Designing a minibinder against a streptococcal transaldolase

An arginine on a loop marks the binding site on the target, a probable transaldolase from Streptococcus pyogenes serotype M5. Around it, other charged side chains mix with nonpolar patches of proline, leucine and isoleucine. The binder is a helical protein of 92 residues that initially meets this surface with its second and third helices.

Target sequence: MKFFLDTANVAAIKAINELGVVDGVTTNPTIISREGRDFETVIKEICDIVDGPISAEVTGLTADAMVEEARSIAKWHDNVVVKIPMTTEGLKATNILSKEGIKTNVTLIFTVSQGLMAMKAGATYISPFIGRLEDIGTDAYQLISDLREIIDLYDFQAEIIAASIRTTAHVEAVAKLGAHIATIPDPLFAKMTQHPLTTNGLKTFMEDWASFKK

Starting binder sequence: GKEELAELMIEVIEEAAEEVEEKAEKAEDGDDYRMAEYNLYEMADFIEFLAENGTLEELVLVFRSARRTMREAGIEESELEREALEEIAEEQ

Co-folded model of the target and the binder:
Amino acid sequence: MKFFLDTANVAAIKAINELGVVDGVTTNPTIISREGRDFETVIKEICDIVDGPISAEVTGLTADAMVEEARSIAKWHDNVVVKIPMTTEGLKATNILSKEGIKTNVTLIFTVSQGLMAMKAGATYISPFIGRLEDIGTDAYQLISDLREIIDLYDFQAEIIAASIRTTAHVEAVAKLGAHIATIPDPLFAKMTQHPLTTNGLKTFMEDWASFKK
Amino acid sequence: GKEELAELMIEVIEEAAEEVEEKAEKAEDGDDYRMAEYNLYEMADFIEFLAENGTLEELVLVFRSARRTMREAGIEESELEREALEEIAEEQ
């Protein structure tokens, strides 16, 4: 499984990338707005830090607007992936962009049929949401399992980015269910390295070592 | 209606997220606060979507998740939050 960071905070990206486990970055309008920075500048900085797919989302609502934005955004760096919402207009845009060789990430996927349509439209990535489905009582893990089975059965080239990740348990579950990628908020990376037995074990080793040096 | 209730819910959540952000800045290890802030904004975005595309029951369920996140982050119930809860009770 690959790990993407779900943030636009450049300092956090630099720090977490030093762990050697970051394969890409996803952004969205909410994350960029919260950083209070220029969109193009932020995406280009991220591309200089992480050597992998960098998702940047279009803001247009029509296929023509999405395609025009996507063509501009795709020129910013070779690693840019154009993030497109799952809508009828988004599918039209994805189909056009796929034929032009522009990589896309179709986001806001909540059903198998949405994911299947995005795969058929030529999406490079599809992003089903975990936490949002759980909020409304829907089985998000079955969605991941079903999408992976369909990809394997028909040899689709699309890869699954499990999104709306909120806990280490989410990451562990979608990894076992065959999601190709999890996109993870930066604070969760720190929690993923932690366990009380690891912390106590290290403390014991350090205390024992100090005893030997005396 | 539903749309007006969703706007109130979003206002409650965003007010709480700003308070959580302040806690994260003051904390020596603010990762739990930053995760709570992230989740609150994501849930506000989801409520905005559900206002046009979902049911009242779905809005209430997401708002309940947001309120749980607020309590876990040490955010007390605000006057706006109390107003939203009263509106929910009237709609049910």
């Amino acid at each position: 499984m690959k790990f993407f960071l779900d943030t636009a905070n450049v300092a956090a990206i630099k720090a977490i990338n030093e762990l050697g486990v970051v394969d890409g970055v996803t952004t969205n309008p909410t994350i960029i707005s919260r950083e209070g920075r220029d969109f193009e500048t932020v995406i280009k900085e991220i591309c200089d830090i992480v050597d992998g797919p960098i998702s940047a989302e279009v803001t247009g609502l029509t296929a023509d607007a999405m395609v025009e934005e996507a063509r501009s955004i795709a020129k910013w760096h070779d690693n840019v992936v154009v993030k497109i919402p799952m809508t009828t207009e988004g599918l039209k845009a994805t189909n056009i962009l796929s034929k032009e060789g522009i990589k896309t990430n179709v986001t806001l996927i909540f059903t198998v049929s949405q994911g299947l349509m995005a795969m058929k439209a030529g999406a490079t990535y599809i992003s089903p949401f975990i936490g949002r489905l759980e909020d409304i009582g829907t089985d998000a893990y079955q969605l991941i399992s079903d999408l992976r089975e369909i990809i394997d059965l028909y040899d689709f080239q699309a890869e699954i980015i499990a999104a709306s990740i909120r806990t280490t348990a989410h990451v562990e579950a979608v990894a076992k269910l065959g999601a190709h990628i999890a996109t993870i908020p930066d604070p969760l990376f720190a929690k993923m390295t932690q366990h009380p037995l690891t912390t106590n074990g290290l403390k014991t080793f350090m205390e024992d070592w100090a005893s030997f040096k005396k | 209606g539903k749309e007006e209730l969703a706007e109130l819910m979003i206002e409650v959540i965003e007010e709480a997220a700003e308070e959580v952000e302040e806690k994260a800045e003051k904390a020596e290890d603010g990762d739990d606060y930053r995760m709570a802030e992230y989740n609150l904004y994501e849930m506000a975005d989801f409520i905005e979507f559900l206002a046009e595309n979902g049911t009242l029951e779905e809005l209430v369920l997401v708002f309940r998740s947001a309120r749980r996140t607020m309590r876990e982050a040490g955010i007390e119930e605000s006057e706006l939050e109390r107003e939203a809860l009263e509106e929910i009770a009237e709609e049910q």

All structures and binding effects described here come from computation, and none has been measured. Each candidate makes replacements in the baseline, the best binder so far, beginning with the starting sequence.

What happens with Asp31→Phe + Met35→Phe + Met43→Gln, all in helix 2?

Prediction: The modelled interaction gets much weaker, and the baseline stays. Met35 lies against target Arg166, Pro185, Pro187 and Leu188, whereas Phe35 trades Pro185 for Thr167. Phe31 meets target Ala190, Gln43 only grazes the surface, and binder Asp32 loses its salt bridge to target Lys191. A rigid ring may fit less well than flexible methionine, although no replacement is tested separately.

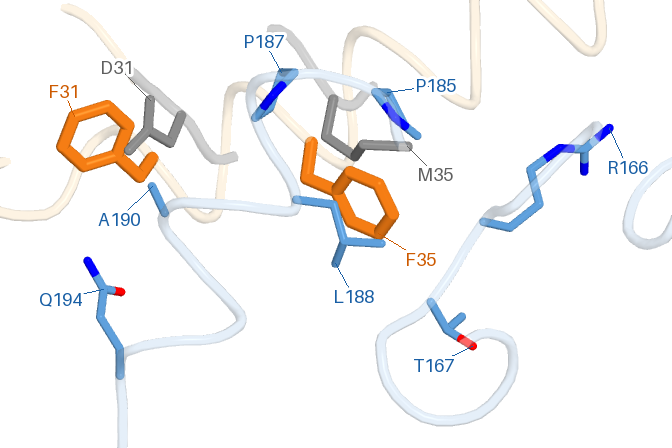
Met35→Phe and Asp31→Phe near target Arg166, Pro185, Pro187 and Ala190, with old side chains gray, new ones orange and target residues blue. The close-ups each come from a single predicted structure, whose polar contacts are dashed; some don't hold up in repeat predictions, and the text doesn't count them.

How does Asn39→Gln + Glu58→Ile + Leu61→Arg, spanning helices 2 and 3, compare?

Prediction: Predicted affinity is lower, so the candidate is dropped. Gln39 still touches target Arg166, and Ile58 still touches target Ile136. Leu61 also rests on that isoleucine, but Arg61 hardly reaches it, and binder Met35 loses contact with target Pro187. Reduced nonpolar contact is a plausible cause.

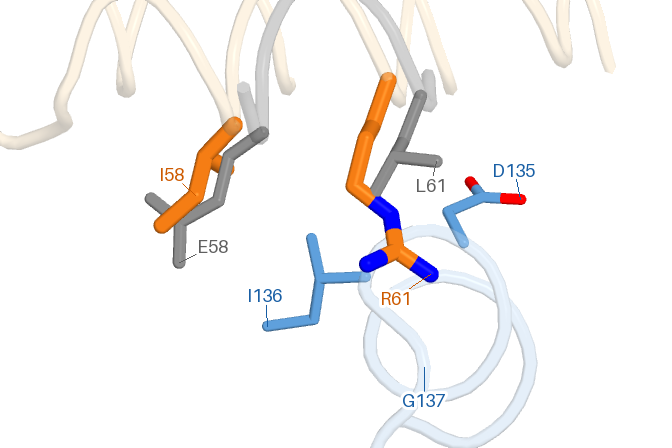
Leu61→Arg and Glu58→Ile beside target Asp135, Ile136 and Gly137.

What follows from Arg34→Glu + Glu42→Asp + Met43→Gln in helix 2?

Prediction: Predicted binding is improved, and all three enter the baseline. Glu42 has a salt bridge to target Arg166 and a hydrogen bond to target Ser164; the shorter Asp42 gives up that hydrogen bond but pairs with both Arg132 and Arg166. Gln43 keeps methionine's contact with Arg166 and adds a hydrogen bond to target Asp135. Binder position 34 stays against target Pro187. Better polar pairing may explain the gain.

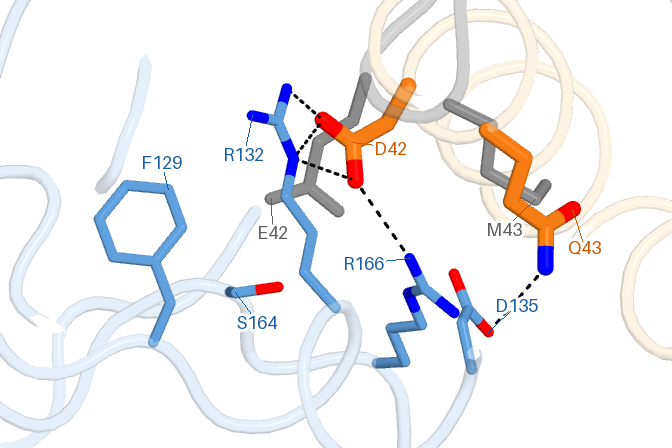
Glu42→Asp and Met43→Gln among target Arg132, Asp135, Ser164 and Arg166.

Does Asp45→Tyr + Glu58→Val + Leu61→Met, across helices 2 and 3, help or hurt?

Prediction: The combination is expected to hurt and is set aside. Asp45 only brushes target Arg132, while Tyr45 hydrogen-bonds to target Arg34. Val58 and Met61 both preserve contact with target Ile136. These contacts do not explain the decline.

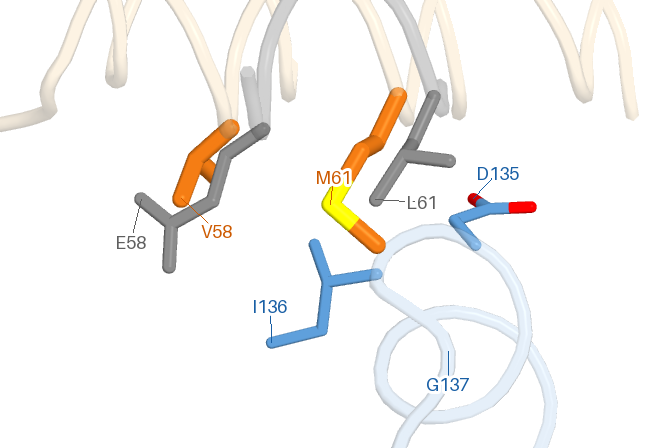
Leu61→Met and Glu58→Val around target Ile136.

What is the effect of Asn39→Thr + Arg67→Gln, in helices 2 and 3 respectively?

Prediction: Predicted affinity is higher, and both replacements are carried forward. Thr39 leans on target Arg166 just as asparagine does, and binder position 67 has no lasting target contact in either form. Binder Gln43 even loses its contact with Arg166, so the interface offers no clear reason for the gain.

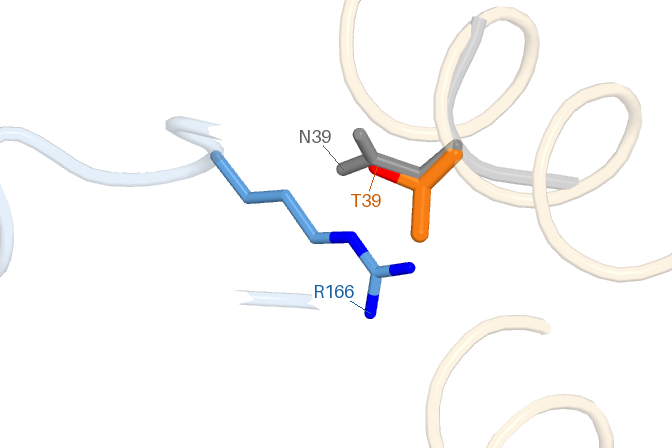
Asn39→Thr next to target Arg166.

How does the binder fare with Met35→Trp + Glu58→Ile + Ser65→Lys, in helices 2 and 3?

Prediction: Predicted binding is greatly reduced, and nothing is kept. Trp35 hydrogen-bonds to the backbone of target Arg166 but abandons methionine's contacts with Pro185, Pro187 and Leu188. Lys65 lacks serine's hydrogen bond to target Asp135. Ile58 settles against target Ile136 as binder Leu61 leaves it. Uncovering the proline-rich patch probably contributes to the loss.

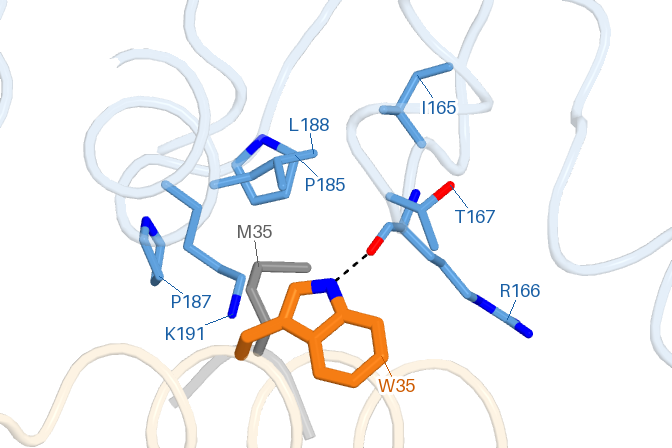
Met35→Trp with target Arg166, Pro185, Pro187 and Leu188.

What does Asp31→Leu + Glu87→Gln, in helices 2 and 4, do?

Prediction: Predicted binding is essentially unchanged, so the baseline stands. Asp31 touches target Lys191, and Leu31 extends that contact to Pro187 and Ala190. Binder position 87 makes no steady contact before or after. Leucine suits this largely nonpolar patch chemically, yet the added contact brings no evident benefit here.

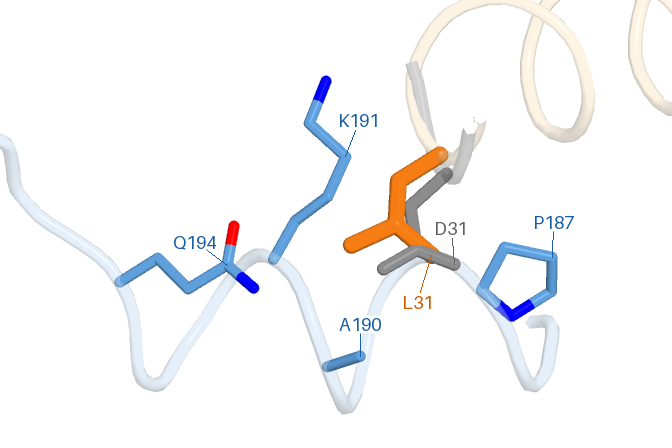
Asp31→Leu near target Pro187, Ala190 and Lys191.

What comes of Asp42→Glu + Gln43→Arg, neighbors in helix 2?

Prediction: The modelled interaction gets weaker, and the pair is discarded. Glu42 retains the salt bridges to target Arg132 and Arg166 and adds a hydrogen bond to Ser164. Arg43 turns glutamine's hydrogen bond with target Asp135 into a salt bridge, but also brings positive charge close to Arg166. That repulsion, with looser contact between the binder and Asp135 elsewhere, may outweigh the new bonds.

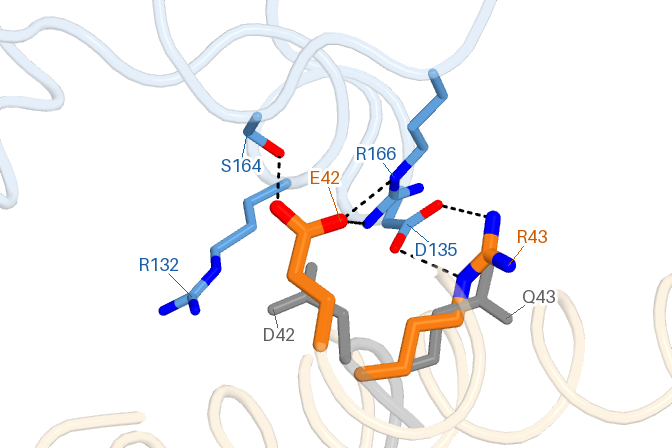
Asp42→Glu and Gln43→Arg with target Arg132, Asp135, Ser164 and Arg166.

How does Glu34→Arg + Asp42→Glu, also in helix 2, turn out?

Prediction: Predicted affinity is about the same, and the baseline is retained. Binder Arg34 touches target Pro187 as glutamate does, and Glu42 again bridges target Arg132 and Arg166. Either acid therefore seems acceptable at position 42. By inference, position 43 is the likelier source of both the preceding loss and the third candidate's gain.

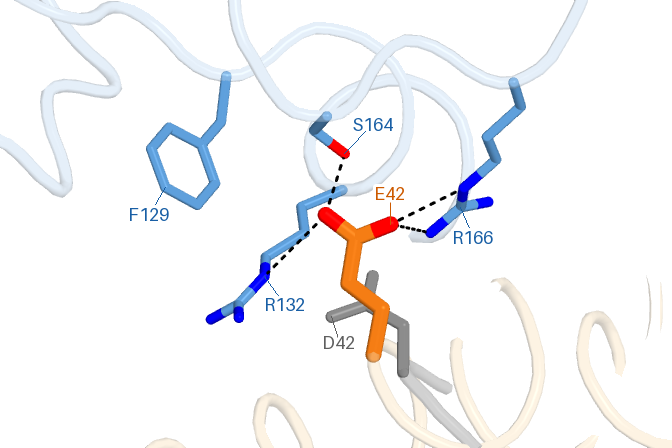
Asp42→Glu among target Phe129, Arg132, Ser164 and Arg166.

What results from Val20→Ala + Thr39→Ile + Asp42→Glu, in helices 1 and 2?

Prediction: Predicted binding is reduced, so none is adopted. Ile39 keeps threonine's contact with target Arg166, Glu42 keeps the arginine salt bridges, and binder position 20 has no stable target contact. Since Glu42 appears tolerated, the bulkier Ile39 or an effect of Ala20 within the binder is more suspect, but the contacts cannot settle this.

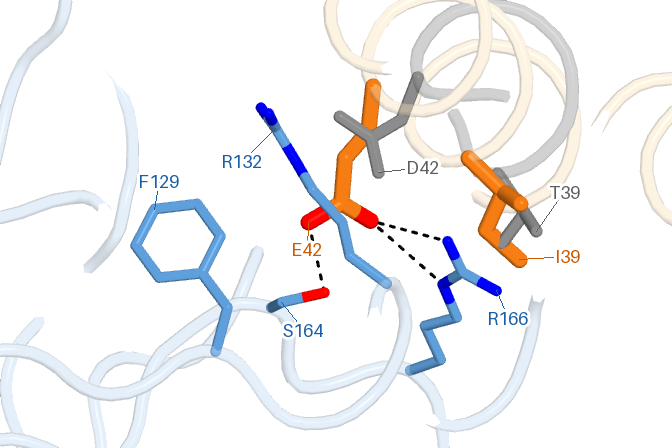
Asp42→Glu and Thr39→Ile near target Arg132, Ser164 and Arg166.

Where does Tyr41→Asp + Phe46→Gln + Ser65→Asn, in helices 2 and 3, leave the design?

Prediction: These replacements are expected to hurt, and the baseline holds. Tyr41 lies against target Arg34, which Asp41 scarcely reaches. Phe46 covers target Arg132, Asp135 and Ile136; Gln46 keeps Arg132 and hydrogen-bonds to Asp135 but loses Ile136. Asn65 bonds to the backbone of Asp135, the residue serine also binds. The smaller polar groups at 41 and 46 may be poor substitutes for broad aromatic surfaces.

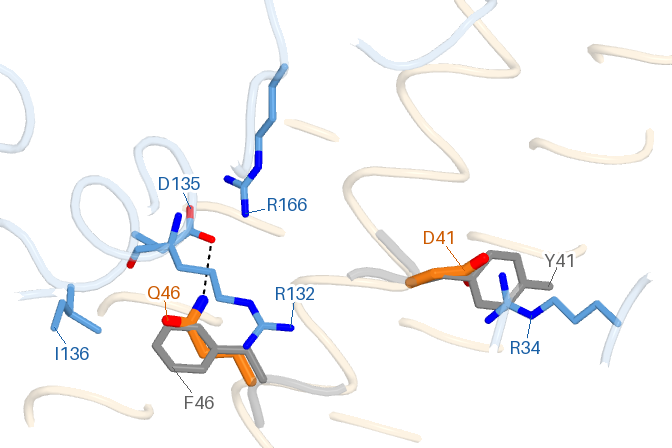
Phe46→Gln and Tyr41→Asp with target Arg34, Arg132, Asp135 and Ile136.

What happens when helix 2 carries Asp31→Tyr + Tyr41→Asp + Gln43→Asp?

Prediction: Predicted affinity is much lower, and the candidate is dropped. Asp41 and Asp43 form salt bridges with target Arg34 and Arg166 respectively, but Asp43 also places negative charge beside target Asp135, where glutamine offers a hydrogen bond. Tyr31 loses the contact with target Lys191, and binder Phe46 leaves Asp135 and Ile136. Together with the Arg43 result, this suggests that either charge at position 43 meets a repelling neighbor.

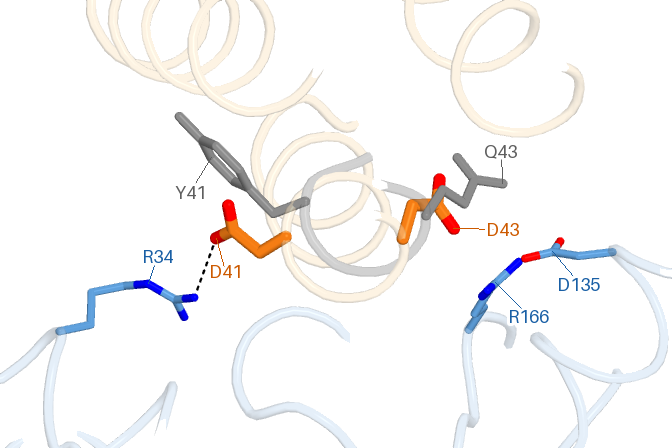
Gln43→Asp and Tyr41→Asp with target Arg34, Asp135 and Arg166.

How does Met35→Asp + Tyr38→Met + Asp42→Trp, along helix 2, compare?

Prediction: The modelled interaction gets far weaker, and the baseline remains. In the baseline, Met35 covers the target's proline-rich patch, Tyr38 hydrogen-bonds to target Asp6, and Asp42 pairs with target Arg132 and Arg166. The candidate cannot be placed reliably, so its contacts are unknown. Putting charge on a nonpolar patch while removing the arginines' acidic partner could account for the loss.

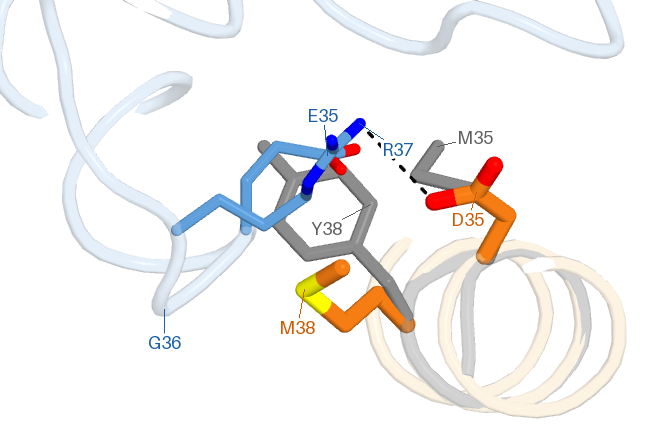
Met35→Asp and Tyr38→Met, with the old binder overlaid on the new pose, near target Glu35, Gly36 and Arg37.

What is the effect of Asp31→Tyr + Glu34→Leu + Tyr38→Ile in helix 2?

Prediction: There is little change in predicted binding, and none is kept. All three new side chains touch target Pro187, with Tyr31 also reaching Ala190 in place of Lys191. Ile38 gives up tyrosine's hydrogen bond to target Asp6 and its contact with Pro185. Either those interactions are dispensable or the new contacts compensate.

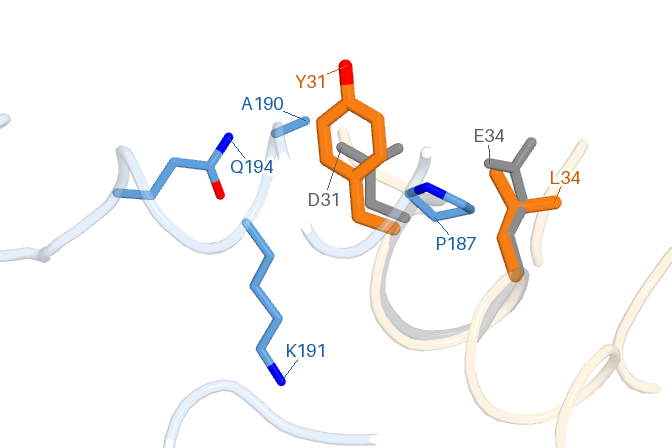
Asp31→Tyr and Glu34→Leu beside target Pro187, Ala190 and Lys191.

What follows from Gly30→Ser + Glu34→Arg + Thr39→Asn, in helix 2 and the loop before it?

Prediction: The modelled interaction stays about as strong, leaving the baseline in place. Binder Arg34 adds a salt bridge to target Asp186, Asn39 stays against target Arg166, and Ser30, like glycine, finds no steady partner. Binder Gln43 loses its hydrogen bond to target Asp135, so gains and losses may cancel.

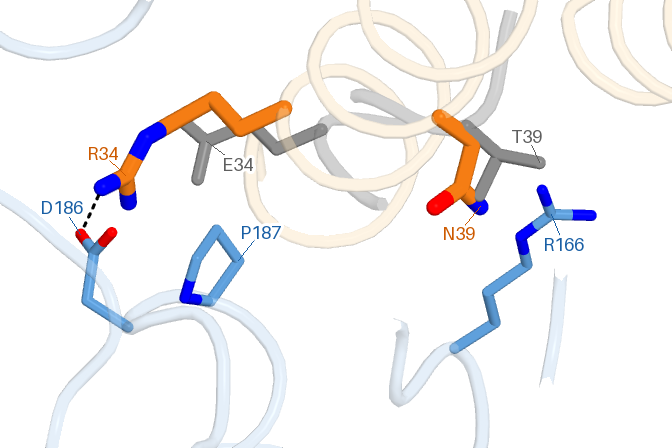
Glu34→Arg and Thr39→Asn near target Arg166, Asp186 and Pro187.

How does the binder fare with Asp31→Leu + Phe49→Tyr + Leu80→Glu, in helices 2 and 4?

Prediction: The set is expected to help and joins the baseline. Phe49 has no lasting target contact, whereas Tyr49 rests against target Leu108 and Phe110, and binder Phe46 now reaches Phe110 too. Leu31 again spreads over target Pro187, Ala190 and Lys191, while position 80 remains without a steady target partner. Because Leu31 brings no gain in the seventh candidate, the new aromatic contact is the likelier explanation, though Tyr49 is not tested apart from Glu80.

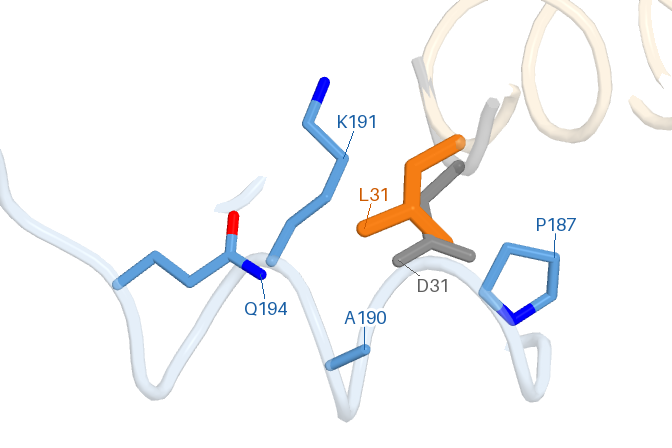
Asp31→Leu with target Pro187, Ala190, Lys191 and Gln194.

What does Lys23→Leu + Glu58→Gln + Glu90→Lys, in helices 1, 3 and 4, do?

Prediction: Predicted affinity is roughly level, and the baseline is unchanged. Gln58 touches target Ile136 as glutamate does, suggesting that this contact needs no charge. Binder positions 23 and 90 do not engage the target steadily in either form, and binder Tyr41 loses contact with target Arg34 without an evident net cost.

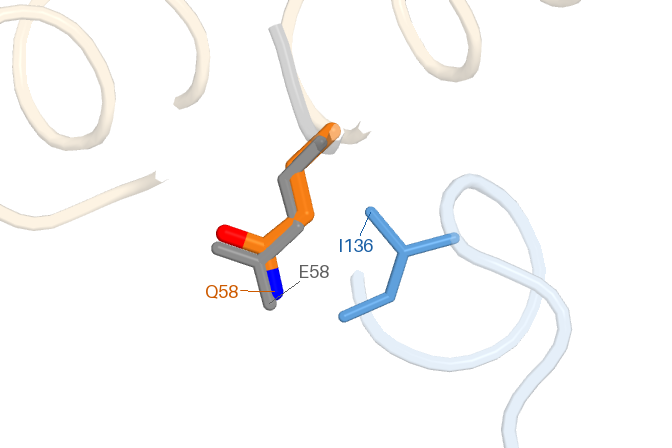
Glu58→Gln next to target Ile136.

The best design overall is the sixteenth candidate, whose predicted binding is much improved over the start. It carries Asp31→Leu + Arg34→Glu + Asn39→Thr + Glu42→Asp + Met43→Gln + Phe49→Tyr + Arg67→Gln + Leu80→Glu.

Final binder sequence: GKEELAELMIEVIEEAAEEVEEKAEKAEDGLDYEMAEYTLYDQADFIEYLAENGTLEELVLVFRSAQRTMREAGIEESEEEREALEEIAEEQ

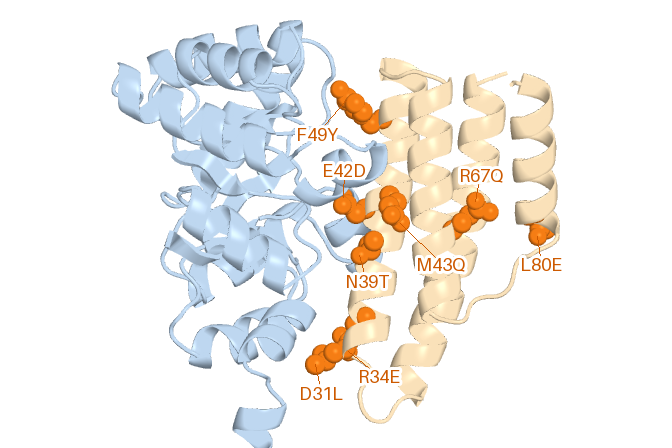
The final complex, with the target pale blue, the binder pale orange and side chains that differ from the start as orange spheres.

The predictions favor a binder whose second helix combines an acid with nonpolar contacts on either side, although each preference is inferred from grouped replacements. At binder position 42 they favor aspartate or glutamate to pair with target Arg132 and Arg166. At 43 they favor neutral glutamine, which can hydrogen-bond to target Asp135 without repelling Arg166. Flexible methionine at 35 suits target Pro185, Pro187 and Leu188, while Phe46 and Tyr49 together cover target Leu108, Phe110 and Ile136.

In support, the favored design has a small polar residue at 39 against target Arg166, Leu61 against target Ile136, and Ser65 bonded to target Asp135. Binder positions 31, 34 and 38 appear more permissive. The predictions argue against a ring or an acid at 35, either charge at 43, and combinations that remove the acid at 42 or the nonpolar side chains at 46 and 61. An added salt bridge seems a poor trade when it also puts like charges side by side.